# Reading an Antibody Interface on a YgiT-Type Zinc Finger Protein

An arginine near the start of the target chain stands out at this site. It sits in a loop crowded with positive charge, while a nearby helix carries acidic side chains. An antibody here must answer both. The target is a YgiT-type zinc finger protein from an unclassified Paenibacillus.

Target sequence: MKRRKGIRKMSLSEALDIQQRGPITKFCSCTEPVVDIKPTQLILHGITVPNMPTPMCASCGEHIHNASIMIAVEDLQEEHQLQGAYRLEQLLNIEKN

Starting design, heavy and light variable domains: VH: EVQLVESGGGLVQPGGSLRLSCAASGFTLGLREMHWVRQAPGKGLEWVASISQIASSISYADSVKGRFTISADTSKNTAYLQMNSLRAEDTAVYYCAREYYDRLAYWGQGTLVTVSS VL: DIQMTQSPSSLSASVGDRVTITCRASQSIDDDLAWYQQKPGKAPKLLIYSATSLQSGVPSRFSGSRSGTDFTLTISSLQPEDFATYYCQQNDAYPLTFGQGTKVEIK

Co-folded model of the target and the binder:
């Protein structure tokens, strides 16, 4: 069975841009889902981002972290040996340089 | 730093069971595909099982289907291989490996499973 | 299932020799081919991914090439630390499959 390995490496800035511009797949069971992008705390193993732009349902308060964004943060963590809390702005600056 | 550490190997009789663990550090388990690969003494490498939690998919080698179960516990950052109905031919060093895009870039040091009377 | 046929099964060579190991896939796998080095008692170490790309930290004497379903690992000048067994592996399809290995012995 052929593997679906279509995931290409994507920068954090690119992943955020795609999330901002694209439709957001439903992730809650509300009858009236209203999804906004709000800053939330992303917690990965060894790294925390307190202000990550995150899809959130205004009706029920559920949110979901985009897989491409989480992977991009993990790539930065591995490349730069990051540990602890980093604001989004710090990560984007690290990526640019 | 990315690190994988296998544990749970040992000596077991045919028909017995073991659960192997793969403890991950330096990355969040579940974002990328995880694999178990084994190597019988003096032999080559054989893929055993894969789990991709993001794709909600699990795959097994034919030689272990129905006997082995791969799983992951993200709260413990650990993957598992439950091995039941063990046979002598399952004797091997078992490695866990983390896929990084198109490659198995990270491997543990392995844990030995010996199935013998 | 995709069979990976590796050749030769073993070889002996001197320090400084150019060493070539080949691997043939039983069907198209695009560039989804990796090469690993394994020393006794150690885990495999990735050398080459996507058929031709050198993994970070791997010496430049290692290189990979592809012609159709034929893949080649080349060590341009064999060093004493290159004593090991080498494996190719396809990851285009499940089951993931490895070649049977090539043991490189240094005279």

Everything here is computed, not measured: structures are modelled, and binding effects are predicted by scoring those modelled interfaces. Residues are numbered sequentially along each chain.

The arginine is target R3. In the starting design, heavy E33 and E99 form salt bridges with it, and light Y94 and L96 pack against it. Heavy R32 and R98 pair with the acidic helix, at target E74, D75 and E78. Each design below is compared with the working design, the best so far.

## 1. Heavy G26S and light N91D

Q: Heavy G26, in CDR-H1, grazes target H45, Q77 and E78. Light N91, in CDR-L3, makes a backbone H-bond to target R3. What do the mutations G26S and N91D do together?

A: Predicted affinity is lower, and the working design stays unchanged. S26 still grazes H45 and Q77. D91 keeps the backbone H-bond and adds salt bridges with target R3 and K5, but heavy T28 no longer packs on target L44. Perhaps the new charge pairs don't repay that loss.

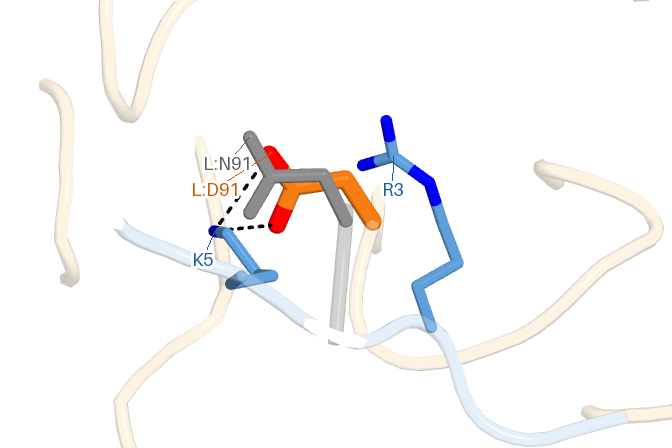
Light N91D near target R3 and K5, with the old side chain in gray, the new one in orange and target residues in blue. These views use one predicted model apiece and draw its polar contacts as dashes; only those that persist from model to model count as bonds in the text.

## 2. Heavy Y100R and light A93I

Q: Heavy Y100, in CDR-H3, lightly touches target K9, D75 and E78. Light A93, in CDR-L3, does the same with target M1, K2 and R3. What follows from Y100R and A93I?

A: The pair is expected to reduce affinity, so neither mutation is kept. Yet R100 gains a salt bridge with target E78, and I93 packs on M1 and R3. Heavy E33 and E99 now pair with target R4 instead of R3, and T28 loses its packing on L44. These contacts don't clearly explain the drop.

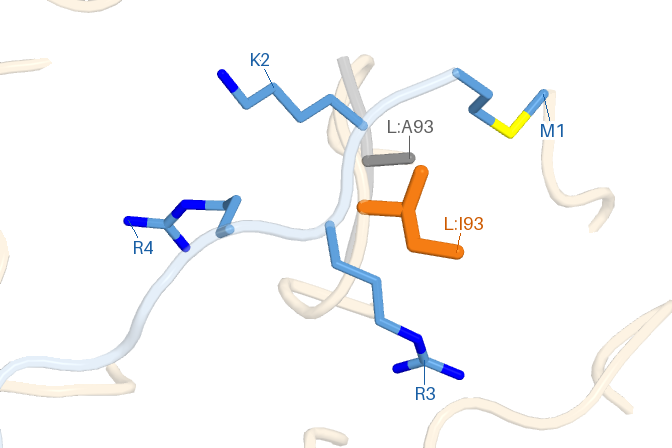
Light A93I beside target M1, K2, R3 and R4.

## 3. Heavy G26L and heavy Y101M

Q: G26 is the same lightly touching glycine. Heavy Y101, in CDR-H3, packs on target I7, K9 and D75 and H-bonds to D75. Can leucine and methionine replace them?

A: By the model, this design is far less likely to bind, and the working design stands. No reliable pose emerges, so there are no new contacts to read. One likely factor is that methionine lacks tyrosine's aromatic ring and hydroxyl.

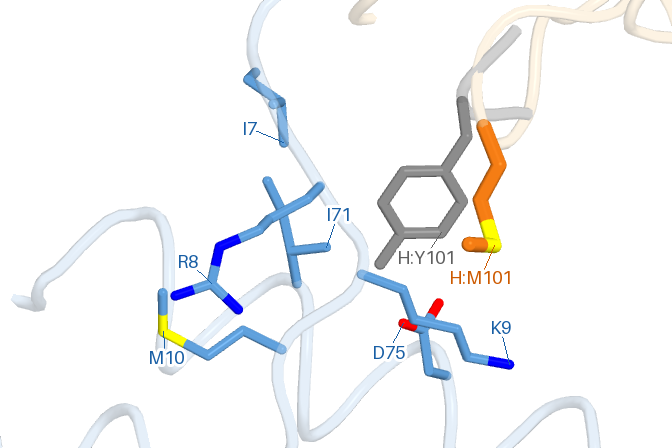
Heavy Y101M laid onto the earlier design's pose, with target I7, R8, K9, M10, I71 and D75.

## 4. Heavy R98N and light Y94R

Q: Heavy R98, in CDR-H3, forms salt bridges with target E74 and E78. Light Y94, in CDR-L3, packs on and H-bonds to target R3, and shares a backbone-to-backbone H-bond with M1. What if they become asparagine and arginine?

A: Predicted affinity decreases sharply, and both mutations are dropped. The model offers no dependable pose. Charge may be the trouble: N98 cannot pair with the acids, and R94 puts a positive charge near target R3.

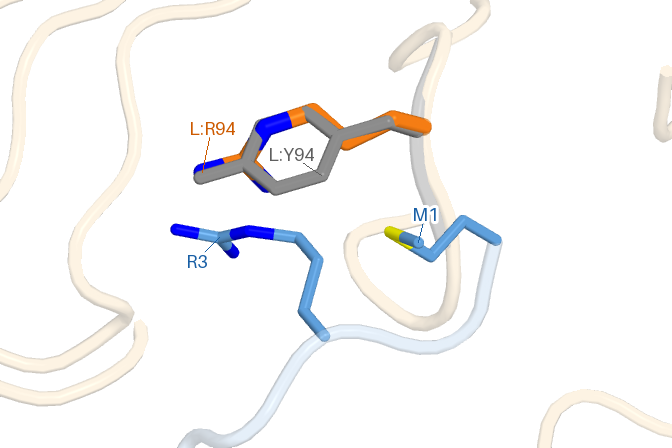
Light Y94R laid onto the earlier design's pose, with target M1 and R3.

## 5. Heavy L31K and heavy R98I

Q: Heavy L31, in CDR-H1, packs on target L44, M70, I71 and E74. R98 is the arginine paired with E74 and E78. How do L31K and R98I fare?

A: They are expected to hurt badly, and the working design is retained. Again the pose cannot be trusted. Lysine brings charge to a largely greasy patch, while isoleucine removes charge beside acids; either could contribute.

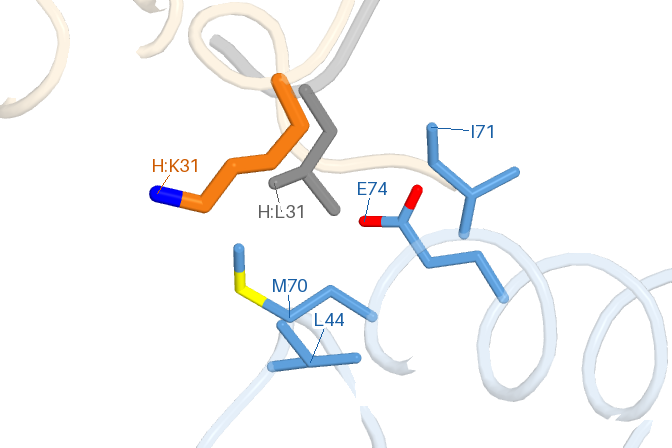
Heavy L31K near target L44, M70, I71 and E74.

## 6. Heavy E99S and heavy Y101W

Q: Heavy E99, in CDR-H3, forms a salt bridge with target R3. Y101 packs on I7, K9 and D75 and H-bonds to D75. Do serine and tryptophan serve as well?

A: Predicted affinity is about the same, so the working design does not change. S99 H-bonds to R3, and W101 packs on K9 and I71 while still H-bonding to D75. R98 loses its pairing with E74, but L31 gains packing on target A67. Tryptophan probably substitutes passably because it is also aromatic and can H-bond.

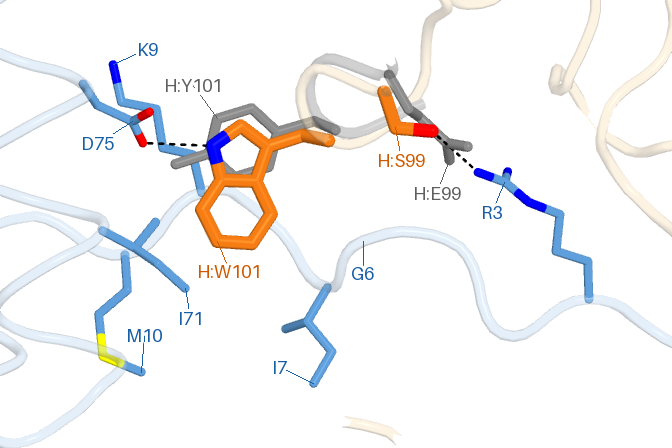
Heavy Y101W and E99S, with target R3, G6, I7, K9, M10, I71 and D75.

## 7. Heavy E33V and heavy I54V

Q: Heavy E33, in CDR-H1, forms a salt bridge with target R3. Heavy I54, in CDR-H2, only brushes A67 and I71. What happens when both become valine?

A: Predicted affinity increases, and both mutations enter the working design. Neither valine holds a steady target contact. Around them, L31 now packs on A67, F27 gains a backbone H-bond to H45, and T28 trades its contacts with L44 and H45 for an H-bond to E74. Perhaps E33 was dispensable because E99 still pairs with R3.

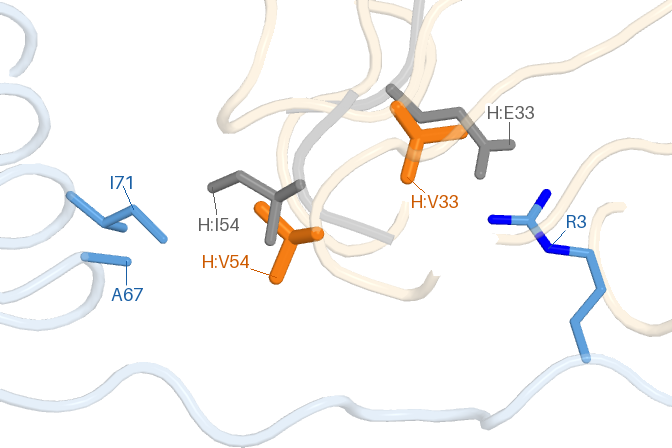
Heavy E33V and I54V, with target R3, A67 and I71.

## 8. Heavy Y101H and light L96V

Q: In the updated working design, Y101 packs on target K9 and D75 and H-bonds to D75. Light L96, in CDR-L3, packs on R3. Can histidine and valine take over?

A: This design is much less likely to bind, by the model, and is set aside. It yields no convincing pose. Both new side chains are smaller, so lost packing is a plausible cause, though the two effects cannot be separated.

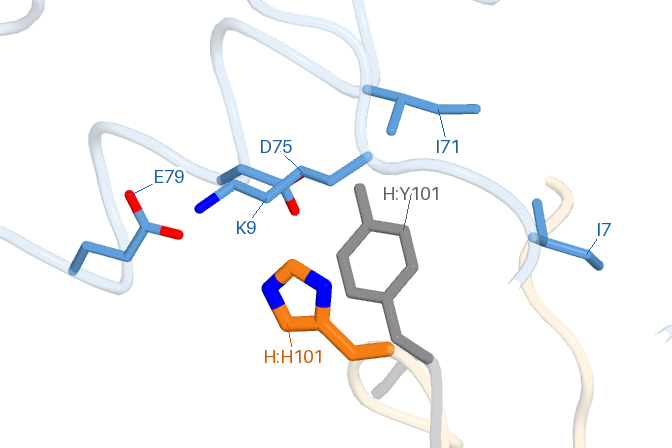
Heavy Y101H laid onto the earlier design's pose, with target I7, K9, I71, D75 and E79.

## 9. Heavy R32G and light N91A

Q: Heavy R32, in CDR-H1, forms a salt bridge with target D75, and light N91 H-bonds to R3. What if both side chains are cut back, to glycine and alanine?

A: Predicted affinity is far lower, and the working design remains. The pose is again unreliable. Glycine cannot supply the positive charge that faced D75, and alanine cannot H-bond through its side chain, so both may matter.

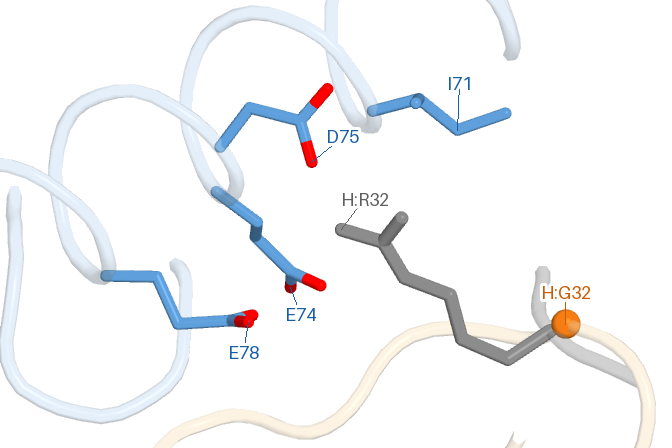
Heavy R32G laid onto the earlier design's pose, with target I71, E74, D75 and E78.

## 10. Light D32T and light Y94L

Q: Light D32, in CDR-L1, merely skims target K5. Y94 packs on R3 and shares a backbone-to-backbone H-bond with M1. What do threonine and leucine change?

A: Little: predicted affinity holds roughly level, and the mutations are not adopted. T32 has no steady contact and L94 just grazes M1, while heavy Y101 gains packing on target R8. It seems that an uncharged, greasy residue at light 94 can be tolerated.

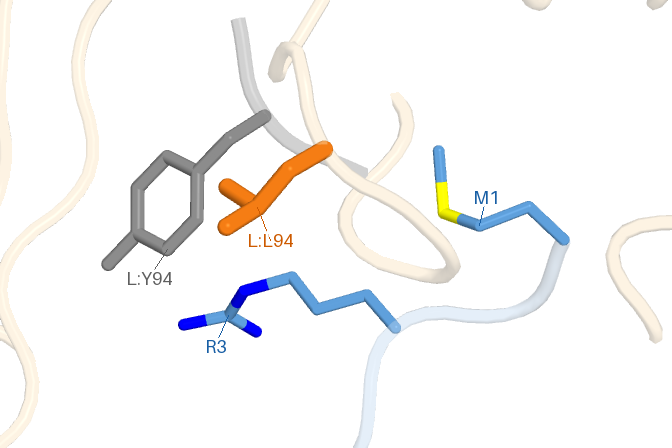
Light Y94L near target M1 and R3.

## 11. Heavy L31M and light N91Y

Q: L31 packs on target A67, M70 and I71, and N91 H-bonds to R3. Do methionine and tyrosine preserve this?

A: The change is expected to reduce affinity, so the working design is kept. M31 packs on the same residues, and Y91 makes a backbone H-bond to R3. T28 gains H-bonds to H45, and heavy D102 a salt bridge with R3. The contacts leave the decline unexplained.

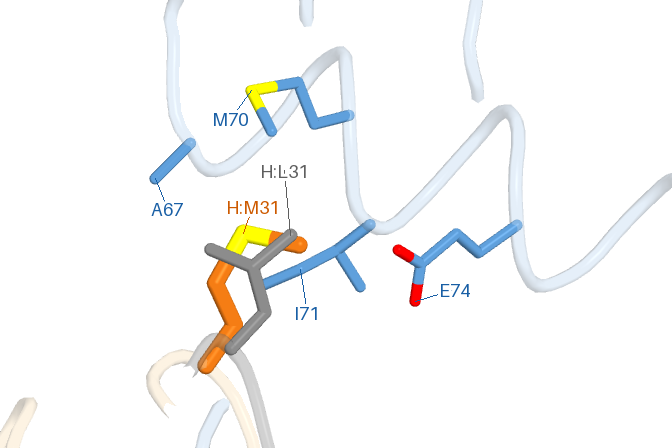
Heavy L31M with target A67, M70, I71 and E74.

## 12. Heavy F27L and light Y94K

Q: Heavy F27, in CDR-H1, makes a backbone H-bond to target H45. Y94 packs on R3 and bonds through its backbone to M1. Will leucine and lysine do?

A: Predicted affinity falls heavily, and neither mutation is carried forward. The model finds no pose worth trusting. Lysine's positive charge near target R3 is a likely liability; the part played by F27L is unclear.

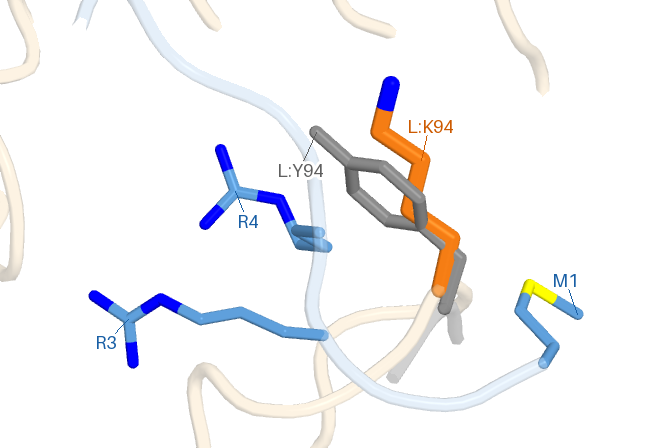
Light Y94K with target M1, R3 and R4.

## 13. Heavy G26K and heavy R98Y

Q: G26 lightly touches target H45 and Q77, while R98 forms a salt bridge with E78. What do lysine and tyrosine do instead?

A: The design is expected to bind far more weakly, and the working design is unaltered. The pose shifts, leaving neither new residue in steady contact. F27's backbone H-bond to H45 and Y100's H-bond to E79 disappear. Tyrosine's lack of positive charge may be part of the reason.

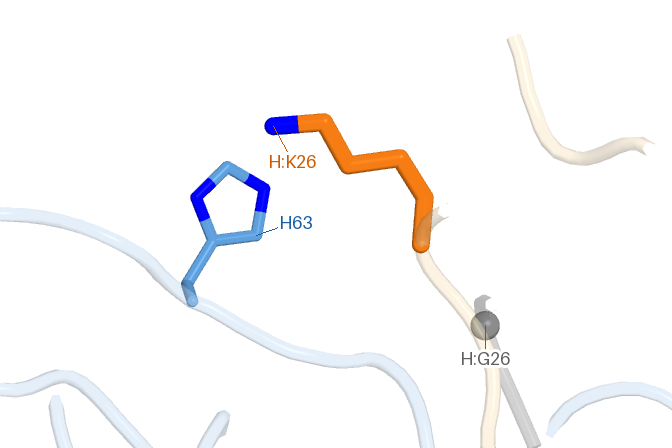
Heavy G26K, with the old binder laid onto the new pose and target H63 shown.

## 14. Heavy F27H and light D32Q

Q: F27 offers its backbone H-bond to H45, and D32 skims K5. Are histidine and glutamine acceptable?

A: Not by prediction: affinity drops greatly, and the working design stays put. H27 packs on target E74, and Q32 has no steady contact. R98 regains E74 and L31 packs on it too, but L31 loses A67. These contacts do not account for so large a fall.

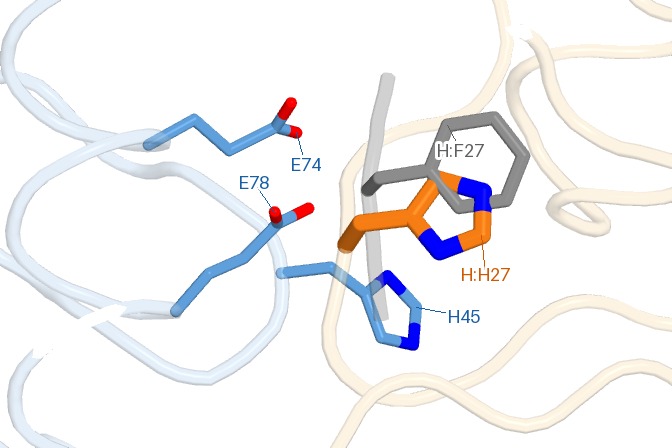
Heavy F27H near target H45, E74 and E78.

## 15. Heavy F27Y and light Y94D

Q: F27 and Y94 hold the contacts already described. Can tyrosine stand in for phenylalanine while aspartate meets target R3?

A: The combination is expected to hurt severely, and it is rejected. D94 does pack on and form a salt bridge with R3, and light D92 packs on K2. But Y27 only grazes H45, E74 and E78, and the backbone H-bonds at both positions are gone. Their loss may outweigh the added charge pair.

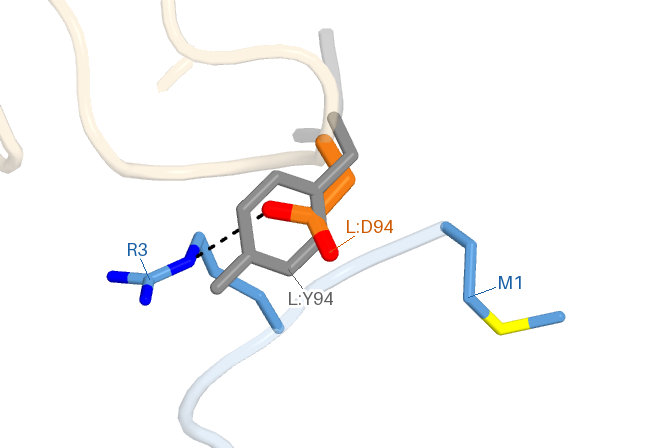
Light Y94D with target M1 and R3.

## 16. Heavy R98Y and light D30N

Q: R98 forms a salt bridge with target E78, and light D30, in CDR-L1, with K2. What if both charges are removed?

A: Predicted affinity is much lower, and the working design persists. Y98 only grazes E74, and N30 has no steady contact. Heavy N77 packs on H45 and light A93 on R3, but F27 and Y100 lose their H-bonds to H45 and E79. Losing opposite charges at both ends is a reasonable explanation.

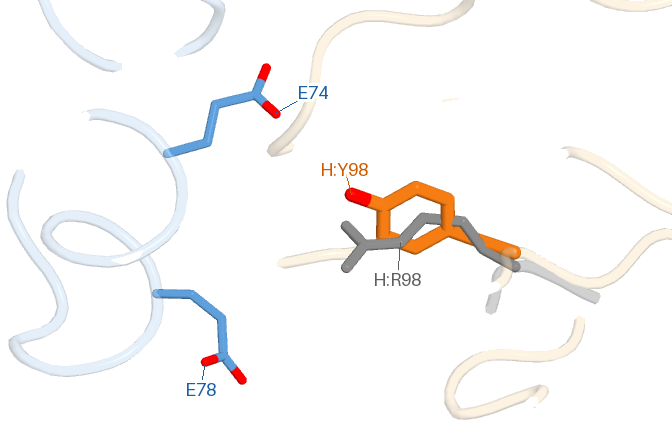
Heavy R98Y with target E74 and E78.

## 17. Heavy Y100H and light A93Y

Q: Y100 packs on target E78 and H-bonds to E79. A93 lightly touches M1, K2 and R3. What do histidine and tyrosine bring?

A: The design is more likely to bind, by the model, and both mutations join the working design. H100 only grazes D75 and E78, but Y93 packs on M1, K2 and R3. T28 gains H-bonds to H45, and D30 a salt bridge with R3. The broad aromatic side chain at light 93 may suit this tail, though the pairing leaves the credit shared.

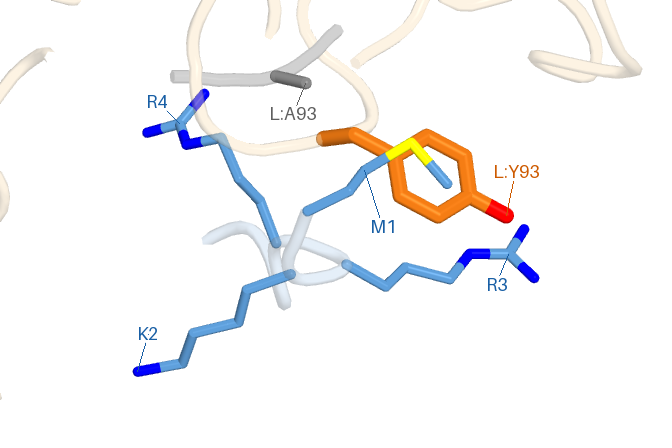
Light A93Y with target M1, K2, R3 and R4.

## The best design and what the target wants

The best design overall carries heavy E33V, I54V and Y100H with light A93Y. Its predicted affinity is far higher than the starting design's.

Final design: VH: EVQLVESGGGLVQPGGSLRLSCAASGFTLGLRVMHWVRQAPGKGLEWVASISQVASSISYADSVKGRFTISADTSKNTAYLQMNSLRAEDTAVYYCAREHYDRLAYWGQGTLVTVSS VL: DIQMTQSPSSLSASVGDRVTITCRASQSIDDDLAWYQQKPGKAPKLLIYSATSLQSGVPSRFSGSRSGTDFTLTISSLQPEDFATYYCQQNDYYPLTFGQGTKVEIK

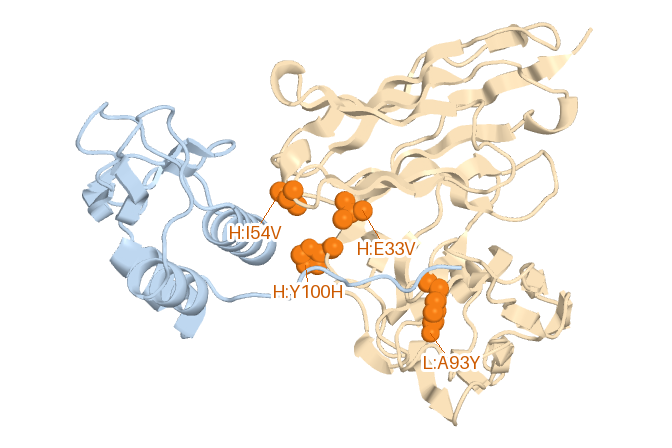
The whole final complex, with the target in pale blue, the binder in pale orange and side chains that differ from the start as orange spheres.

Against the acidic helix, the predictions favor positive charge at heavy 32 and 98. Every replacement tried there scores far worse, though always alongside another mutation. Heavy 31 favors a greasy side chain over lysine, and even methionine comes with a decline. Heavy 101 favors a large aromatic that can H-bond: tryptophan holds level, while methionine and histidine appear in much weaker designs. Phenylalanine at heavy 27 and glycine at heavy 26 are best left alone, since no design changing them improves.

Against the positively charged tail, the predictions favor acids at light 30 and 92, although 92 is never tested and 30 only in a pair. Light 93 favors tyrosine; isoleucine there, paired with Y100R, brings no gain. Light 94 tolerates leucine, but arginine, lysine and aspartate all occur in far weaker designs. Asparagine at light 91 and leucine at light 96 are also safer kept.

Not every charge pair is worth defending: the pair that removes heavy E33 is predicted to help, and serine at heavy 99 appears in a design that holds level. The broad advice is to match charge at both ends, keep the greasy and aromatic middle, and avoid positive charge near target R3. Because the mutations came in pairs, each lesson is a lead to test, not a settled rule.